User: A histidine sits where a helix runs into a loop on my target, the UPF0102 protein GCM10011594_07620 from Actinomycetota. I have a nanobody designed against that site.

Target: MTATTDELGRRGEDLAVGFLERQGLVVISRNWRCREGEIDVVATDGIDQVVFCEVKTRSGTGFGTPAESVTPDKRRRLRRLAQLYLSQHVDRWVRVRFDVVAVLCRPGVPPTVEHVRAAF

Starting nanobody: EVQLVESGGGLVQAGGSLRLSCAASGSTSGVYDQRWYRQAPGKQRELVASISVDGRTYYVDSVKGRFTISRDNAENTLYLQMNSLKPEDTAVYYCWDLKLVSRIRFYWGQGTQVTVSS

Backbone model:
Amino acid sequence: MTATTDELGRRGEDLAVGFLERQGLVVISRNWRCREGEIDVVATDGIDQVVFCEVKTRSGTGFGTPAESVTPDKRRRLRRLAQLYLSQHVDRWVRVRFDVVAVLCRPGVPPTVEHVRAAF
Amino acid sequence: EVQLVESGGGLVQAGGSLRLSCAASGSTSGVYDQRWYRQAPGKQRELVASISVDGRTYYVDSVKGRFTISRDNAENTLYLQMNSLKPEDTAVYYCWDLKLVSRIRFYWGQGTQVTVSS
């Protein structure tokens, strides 16, 4: 069965969250939205770092690298969204990190996850 | 506000077992994730095990198969069962709660010493 775009995105996000949790992070928000946009995943190390993660899910490999899929405009938007998130949800100073998690979900093949720490 | 108190630490010979408890007092609503960390002398505090609100668990490789995290929601108590203890498990063990309602709050216990003699 071929997954729809929404089903593929949801599966990829679930895999990314599982991957991040296996790295020892706590995923504290998924699909956080405000008028200015959305953050796919927010995670913390439980000490002093908050990680904002963009999740890219693909069923093929024809669309460039995961890092190339986050444009300078998207990076600026994510930084602004992170500031808004922190102002609303975090009462202390934290170190901020922006990651990209790329999930490749090919039919009949186990999915693969590529994690780019501090991608921007 | 939440107060966390660990107990169950002590001195044990290698190969032995200990069960750590972490009793939570105060409001426990909004607890999202619970963890055990440890800190050996001269080292940074490191994650040992976690349990999410939905019961999913995680263990670092060095304790996997030997340690079990669990909780009793009726007693507001987090546990760490430590079996097959090794001298390198010697550390102060801390429990940790993340409370997530509108804002993120972290709560730490004061720690309990575990010493594993060879």

How should I read the results of mutating it?

Reply: The structures, and every gain or loss in binding, come from computation, with no measurement to confirm them. Numbering is sequential along each chain, not an antibody scheme, making that histidine the target's His89. Each candidate mutates the running best and is compared with it.

User: The nanobody's Tyr58, in CDR2, lies against target Arg22 and hydrogen-bonds to its backbone. Does Tyr58→Glu sacrifice binding strength?

Reply: Yes, predicted strength drops, and no reliable pose emerges. Glutamate might seem a match for arginine, but the ring's broad surface probably matters more.

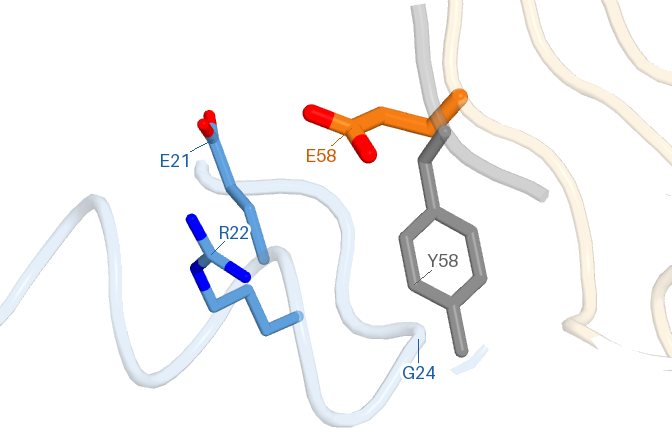
Tyr58→Glu near target Glu21, Arg22 and Gly24, with the old side chain gray, the new one orange and target residues blue. Throughout, dashed lines are the polar contacts of just the one model drawn; some don't hold up in repeat predictions, and the text doesn't count them.

User: Arg56, also in CDR2, forms a salt bridge with target Glu21. If we make Arg56→Asn, do we lose affinity?

Reply: Yes, predicted affinity falls, and the pose becomes uncertain. Asparagine is shorter and neutral, so it cannot supply the salt bridge, a likely cause.

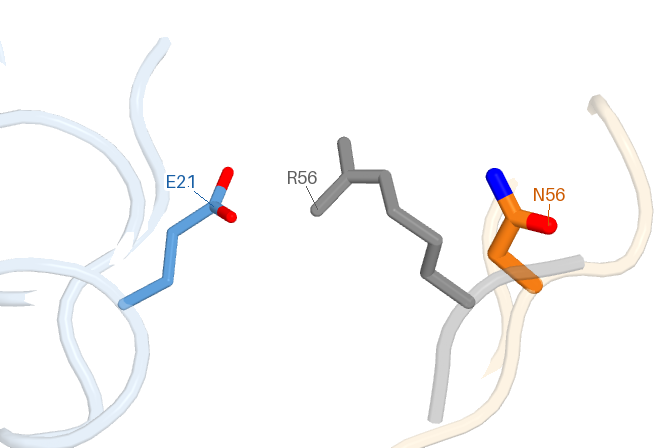
Arg56→Asn beside target Glu21.

User: Phe106 in CDR3 rests on target Gly46. Is the Phe106→Ile variant predicted to be the better binder?

Reply: Yes, it is predicted better and becomes the running best. Ile106 only grazes target Gly46 and Arg92, but the framework's Trp108 now meets target Ile47. A smaller hydrophobic side chain may let the surfaces settle closer.

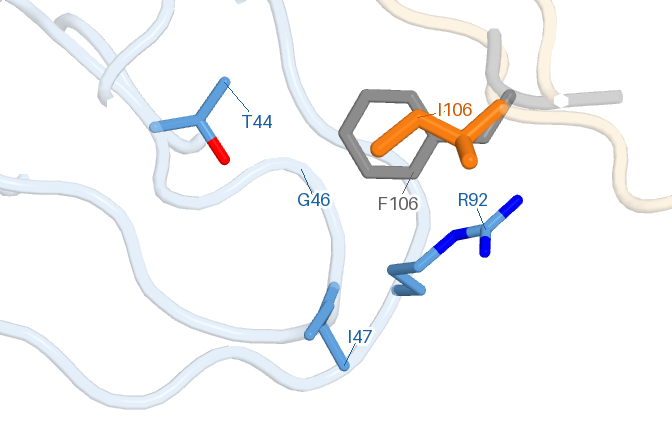
Phe106→Ile with target Thr44, Gly46, Ile47 and Arg92.

User: Given that light contact with Gly46 and Arg92, does Ile106→Asn sacrifice strength?

Reply: Yes, the predicted loss is large, with no dependable pose. Asparagine is similar in size but polar, which suggests that even this lightly touching position needs hydrophobic character.

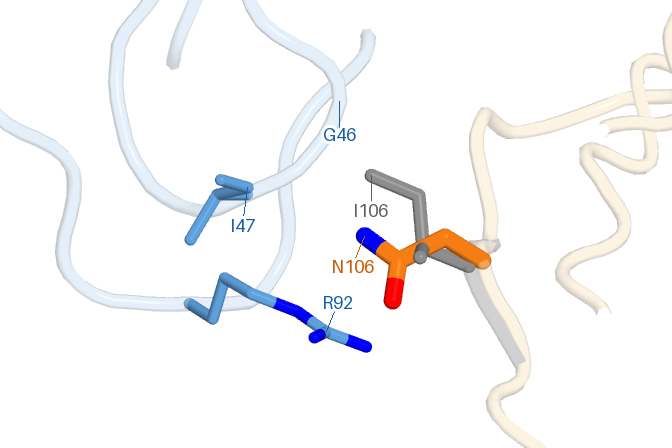
Ile106→Asn overlaid on the earlier pose, near target Gly46, Ile47 and Arg92.

User: Ile104 in CDR3 contacts target Ile28, and its backbone hydrogen-bonds to that of His89. Do we lose affinity with Ile104→Ser?

Reply: Yes, computed affinity falls sharply, and the nanobody cannot be placed with confidence. Serine could make the same backbone bond, so the missing hydrophobic bulk is the likelier problem.

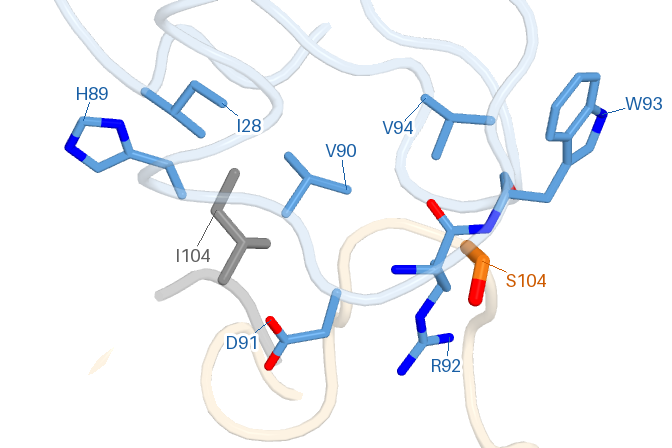
Ile104→Ser overlaid on the earlier pose, with target Ile28, His89 and Val90 among its neighbors.

User: Leu98 in CDR3 brushes target Val26, Ile28 and Thr44. Is Leu98→Arg predicted to bind better?

Reply: No, it is predicted far worse and finds no convincing pose. A long, charged side chain probably fits poorly against this largely nonpolar patch of strand.

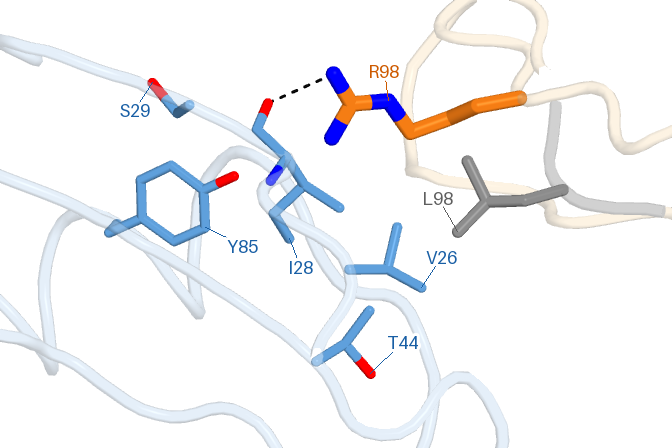
Leu98→Arg near target Val26, Ile28 and Thr44.

User: Arg35 in CDR1 hydrogen-bonds to the target's Gly24 backbone, Ser102 skims target Gln88 and His89, and Ile104 still meets Ile28 and His89. Does Arg35→Tyr/Ser102→Arg/Ile104→Thr sacrifice strength?

Reply: Yes, a great deal in the prediction, and the pose is unresolved. A polar residue at 104 echoes the serine result, but any of these mutations could be responsible.

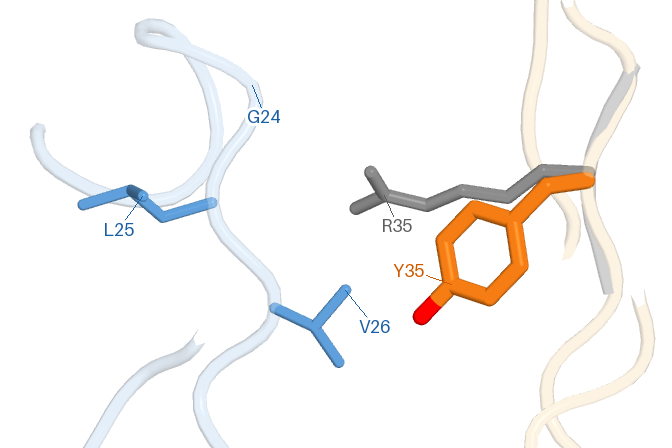
Arg35→Tyr overlaid on the earlier pose, beside target Gly24, Leu25 and Val26.

User: Tyr32 in CDR1 lies on target Val26 and Ile28 and hydrogen-bonds to the Val27 backbone. If we make Tyr32→His, do we lose affinity?

Reply: No, we gain predicted affinity, and this is the new running best. His32 touches those residues only lightly, while the nanobody's Leu98 now presses against Ile28. The smaller ring may leave room for CDR3 to approach.

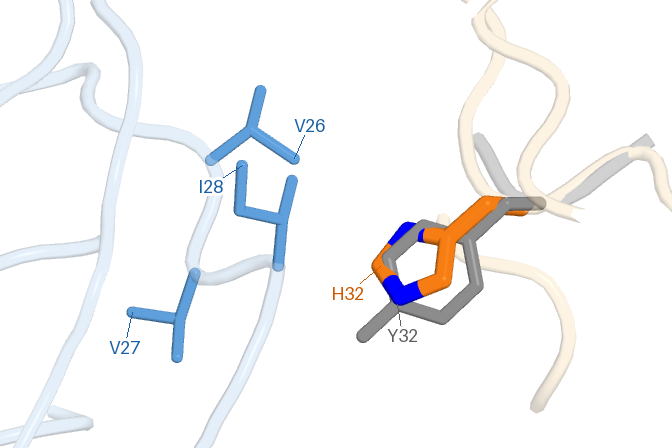
Tyr32→His along target Val26, Val27 and Ile28.

User: Arg103 in CDR3 lies along target Gln88, His89 and Asp91, forms a salt bridge with Asp91, and hydrogen-bonds to the Ser87 and Val90 backbones. Is Arg103→Phe predicted to be the better binder?

Reply: No, it is predicted much worse. The ring contacts the target from Gln88 to Asp91 but makes none of those polar bonds. Elsewhere, the nanobody's Tyr37 loses target Asp45 and Ile47, and Tyr58 loses Gly24. Surface contact apparently cannot replace a positive hydrogen-bond donor here.

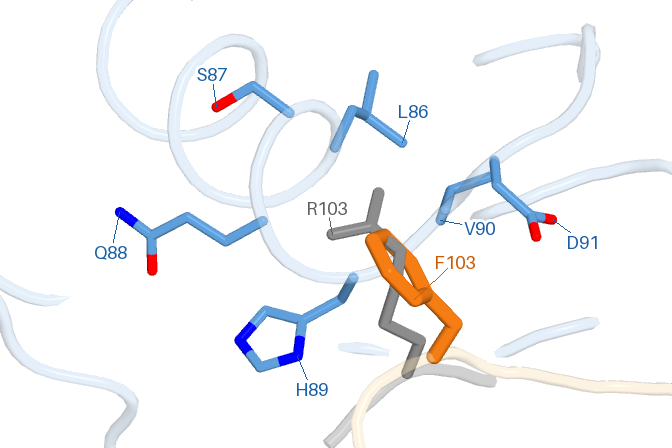
Arg103→Phe against the target stretch from Leu86 to Asp91.

User: Leu98 and Leu100 both rest on target Ile28, and Arg103 holds the stretch around His89. Does Leu98→Lys/Leu100→Lys/Arg103→Tyr sacrifice strength?

Reply: Yes, modelled strength drops steeply, leaving no trustworthy pose. Charges beside Ile28 and the loss of the Asp91 salt bridge are both plausible causes, which this candidate cannot separate.

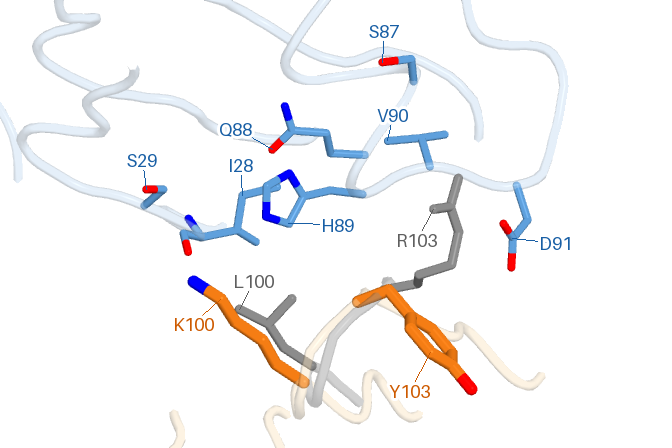
Arg103→Tyr and Leu100→Lys overlaid on the earlier pose, near target Ile28, His89 and Asp91.

User: Asp33 in CDR1 sits against target Val26, and Ile104 has its Ile28 contact and His89 backbone bond. Do we lose affinity with Asp33→Val/Ile104→Val?

Reply: No, predicted affinity rises, and both mutations enter the running best. Val33 still meets Val26, while Val104 keeps the backbone bond but loses Ile28. Removing a charge beside a hydrophobic residue may help, though neither mutation is tested alone.

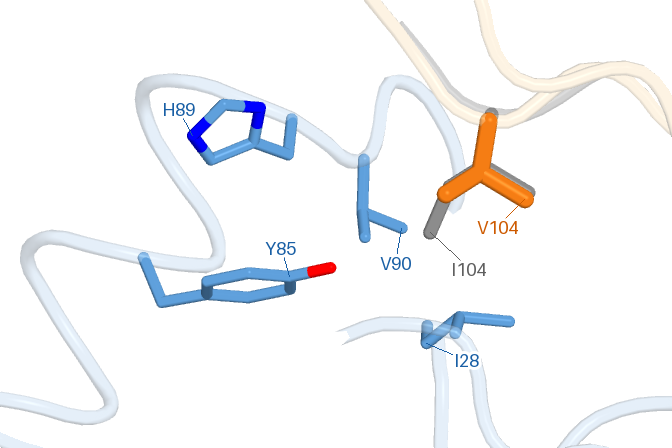
Ile104→Val with target Ile28, Tyr85, His89 and Val90.

User: Tyr58 now covers target Arg22 and Gly24, and Val104 bonds to the His89 backbone. Is Tyr58→Ser/Val104→Leu predicted to bind better?

Reply: No, it is predicted worse. Leu104 keeps the bond and reaches Ile28, but Ser58 has no lasting target contact. Losing the ring would fit the glutamate result, although leucine may contribute too.

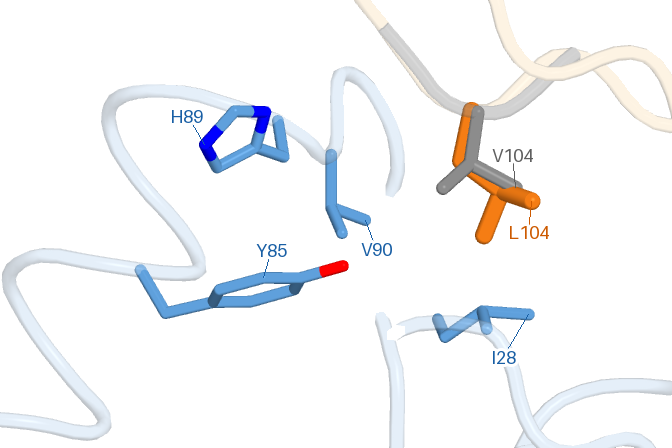
Val104→Leu with target Ile28, Tyr85, His89 and Val90.

User: Leu98 contacts target Ile28. Arg103 pairs with Asp91, lies along Gln88 and His89, and now bonds to the Ser87 and Gln88 backbones. Does Leu98→Val/Arg103→Asp sacrifice strength?

Reply: Yes, the expected loss is large, and no clear pose remains. Aspartate could be repelled by target Asp91 and cannot donate those hydrogen bonds. The valine's share is unknown.

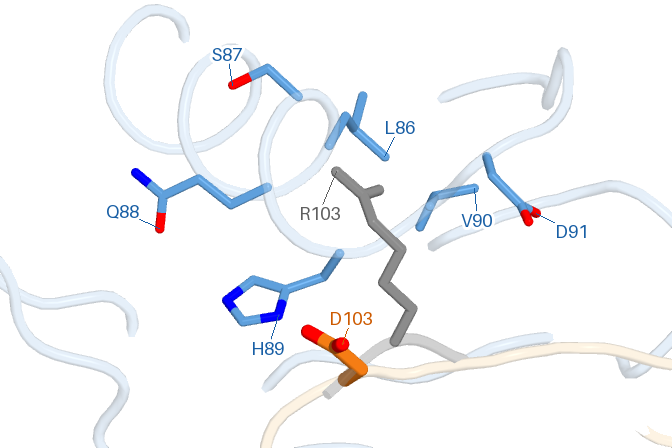
Arg103→Asp near target Ser87, Gln88, His89 and Asp91.

User: With Arg103 making those same contacts, do we lose affinity from Arg103→Tyr alone?

Reply: Yes, predicted affinity falls a long way, again without a credible pose. As with phenylalanine, a neutral ring seems a poor substitute for a flexible, positive side chain, even when it carries a hydroxyl.

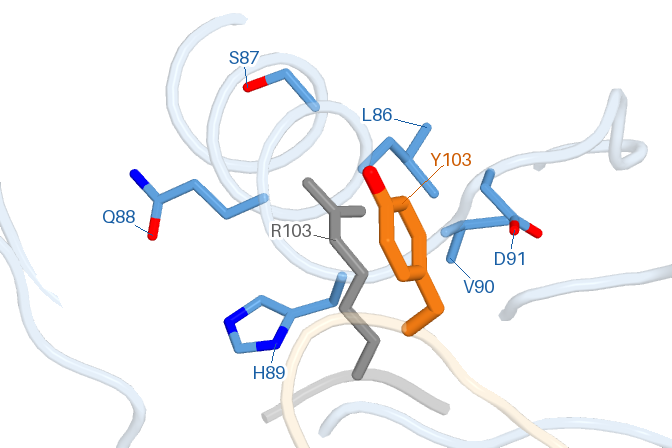
Arg103→Tyr near target Ser87, Gln88, His89 and Asp91.

User: Leu98 rests on target Ile28, Lys99 has no stable target contact, and Arg103 spans Ser87 to Asp91. Is Leu98→Ile/Lys99→Arg/Arg103→Lys predicted to be the better binder?

Reply: Yes, it is predicted better and takes over as the running best. Ile98 grazes target Val26, Ile28 and Thr44, Arg99 stays free, and the nanobody's Val104 gains contact with Ile28. Lys103 lies along Gln88 and His89 and bonds to the Gln88 backbone, without the Asp91 salt bridge. That bridge therefore looks dispensable when a positive donor remains, but no single mutation can be credited with the gain.

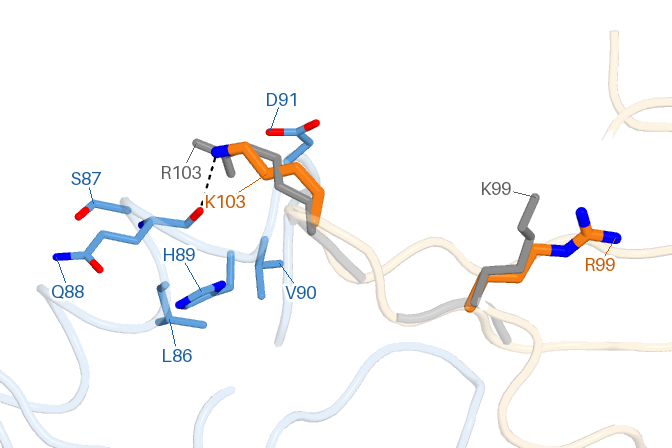
Arg103→Lys and Lys99→Arg, with target Gln88, His89 and Asp91 among the residues drawn.

User: Gly30 in CDR1 makes no persistent contact with the target. Does Gly30→Ser sacrifice strength?

Reply: No, predicted strength is about the same, so the running best keeps glycine. Ser30 also stays clear of the target, which probably explains the tolerance. Lys103 picks up a bond to the target's Ser87 backbone, without evident benefit.

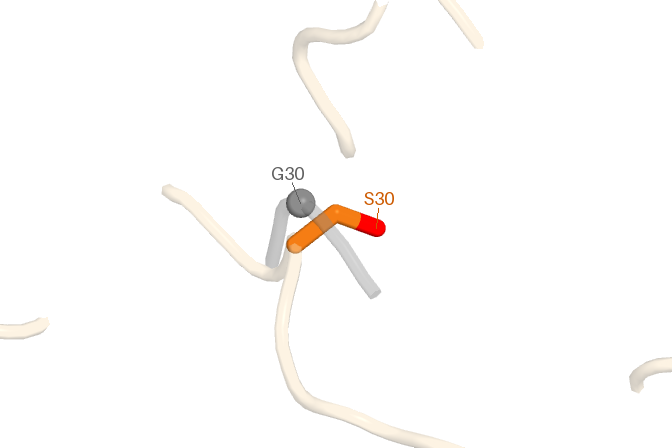
Gly30→Ser, with no target residue close enough to draw.

User: Arg35 bonds to the target's Gly24 backbone, and Tyr58 covers Arg22 and Gly24. If we make Arg35→Ile/Tyr58→Thr, do we lose affinity?

Reply: Yes, computed affinity falls heavily, and the pose is in doubt. Isoleucine's side chain cannot hydrogen-bond and threonine lacks the ring, so either or both may weaken the hold around Gly24.

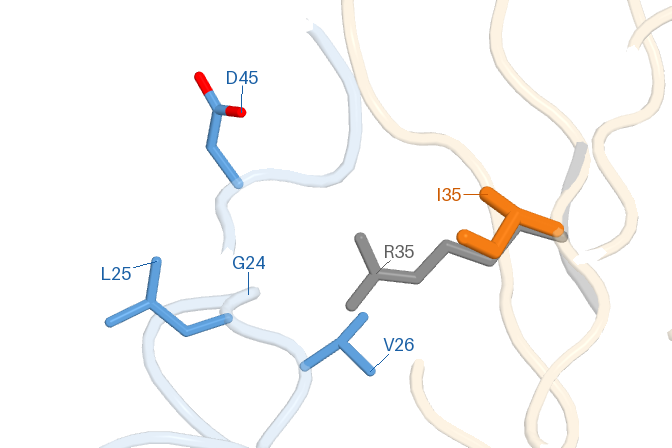
Arg35→Ile overlaid on the earlier pose, near target Gly24, Leu25, Val26 and Asp45.

User: Which design is best overall?

Reply: The one carrying Tyr32→His/Asp33→Val/Leu98→Ile/Lys99→Arg/Arg103→Lys/Ile104→Val/Phe106→Ile. It is predicted to bind far better than the start, with a confidently modelled interface.

Final nanobody: EVQLVESGGGLVQAGGSLRLSCAASGSTSGVHVQRWYRQAPGKQRELVASISVDGRTYYVDSVKGRFTISRDNAENTLYLQMNSLKPEDTAVYYCWDIRLVSKVRIYWGQGTQVTVSS

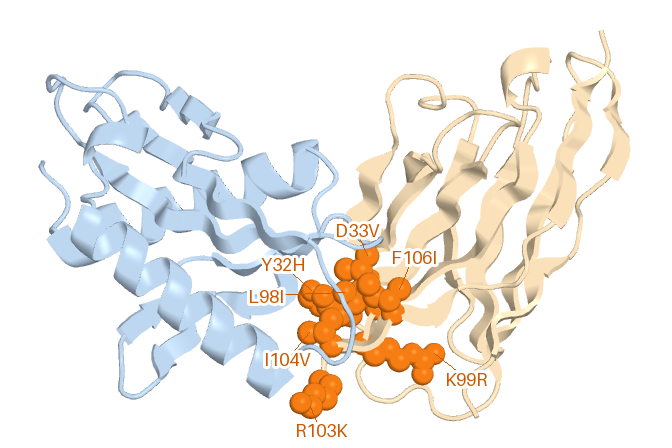
The whole final complex, with the target pale blue, the nanobody pale orange and the side chains that differ from the start as orange spheres.

User: What does this target want from a binder?

Reply: The predictions favor hydrophobic side chains over the target's Val26 and Ile28 strand, supplied by the nanobody's Val33, Ile98, Leu100 and Val104, with His32 bonding to the Val27 backbone. Around target His89, they favor backbone bonds from Ser102 and Val104 and a flexible, positive residue at 103, while Arg105 pairs with target Asp91.

At the target's Asp45 to Ile47 loop, the modelled contacts come from Tyr37, Trp96 and Trp108, none of them varied, and from position 106, where isoleucine is preferred to phenylalanine. Near target Glu21 to Gly24, the predictions favor keeping Arg56 and Tyr58, and probably Arg35, which changes only alongside other mutations.

They argue against a charge at 98, polar side chains at 104 or 106, rings or an acid at 103, and giving up the ring at 58 or the positive charge at 56.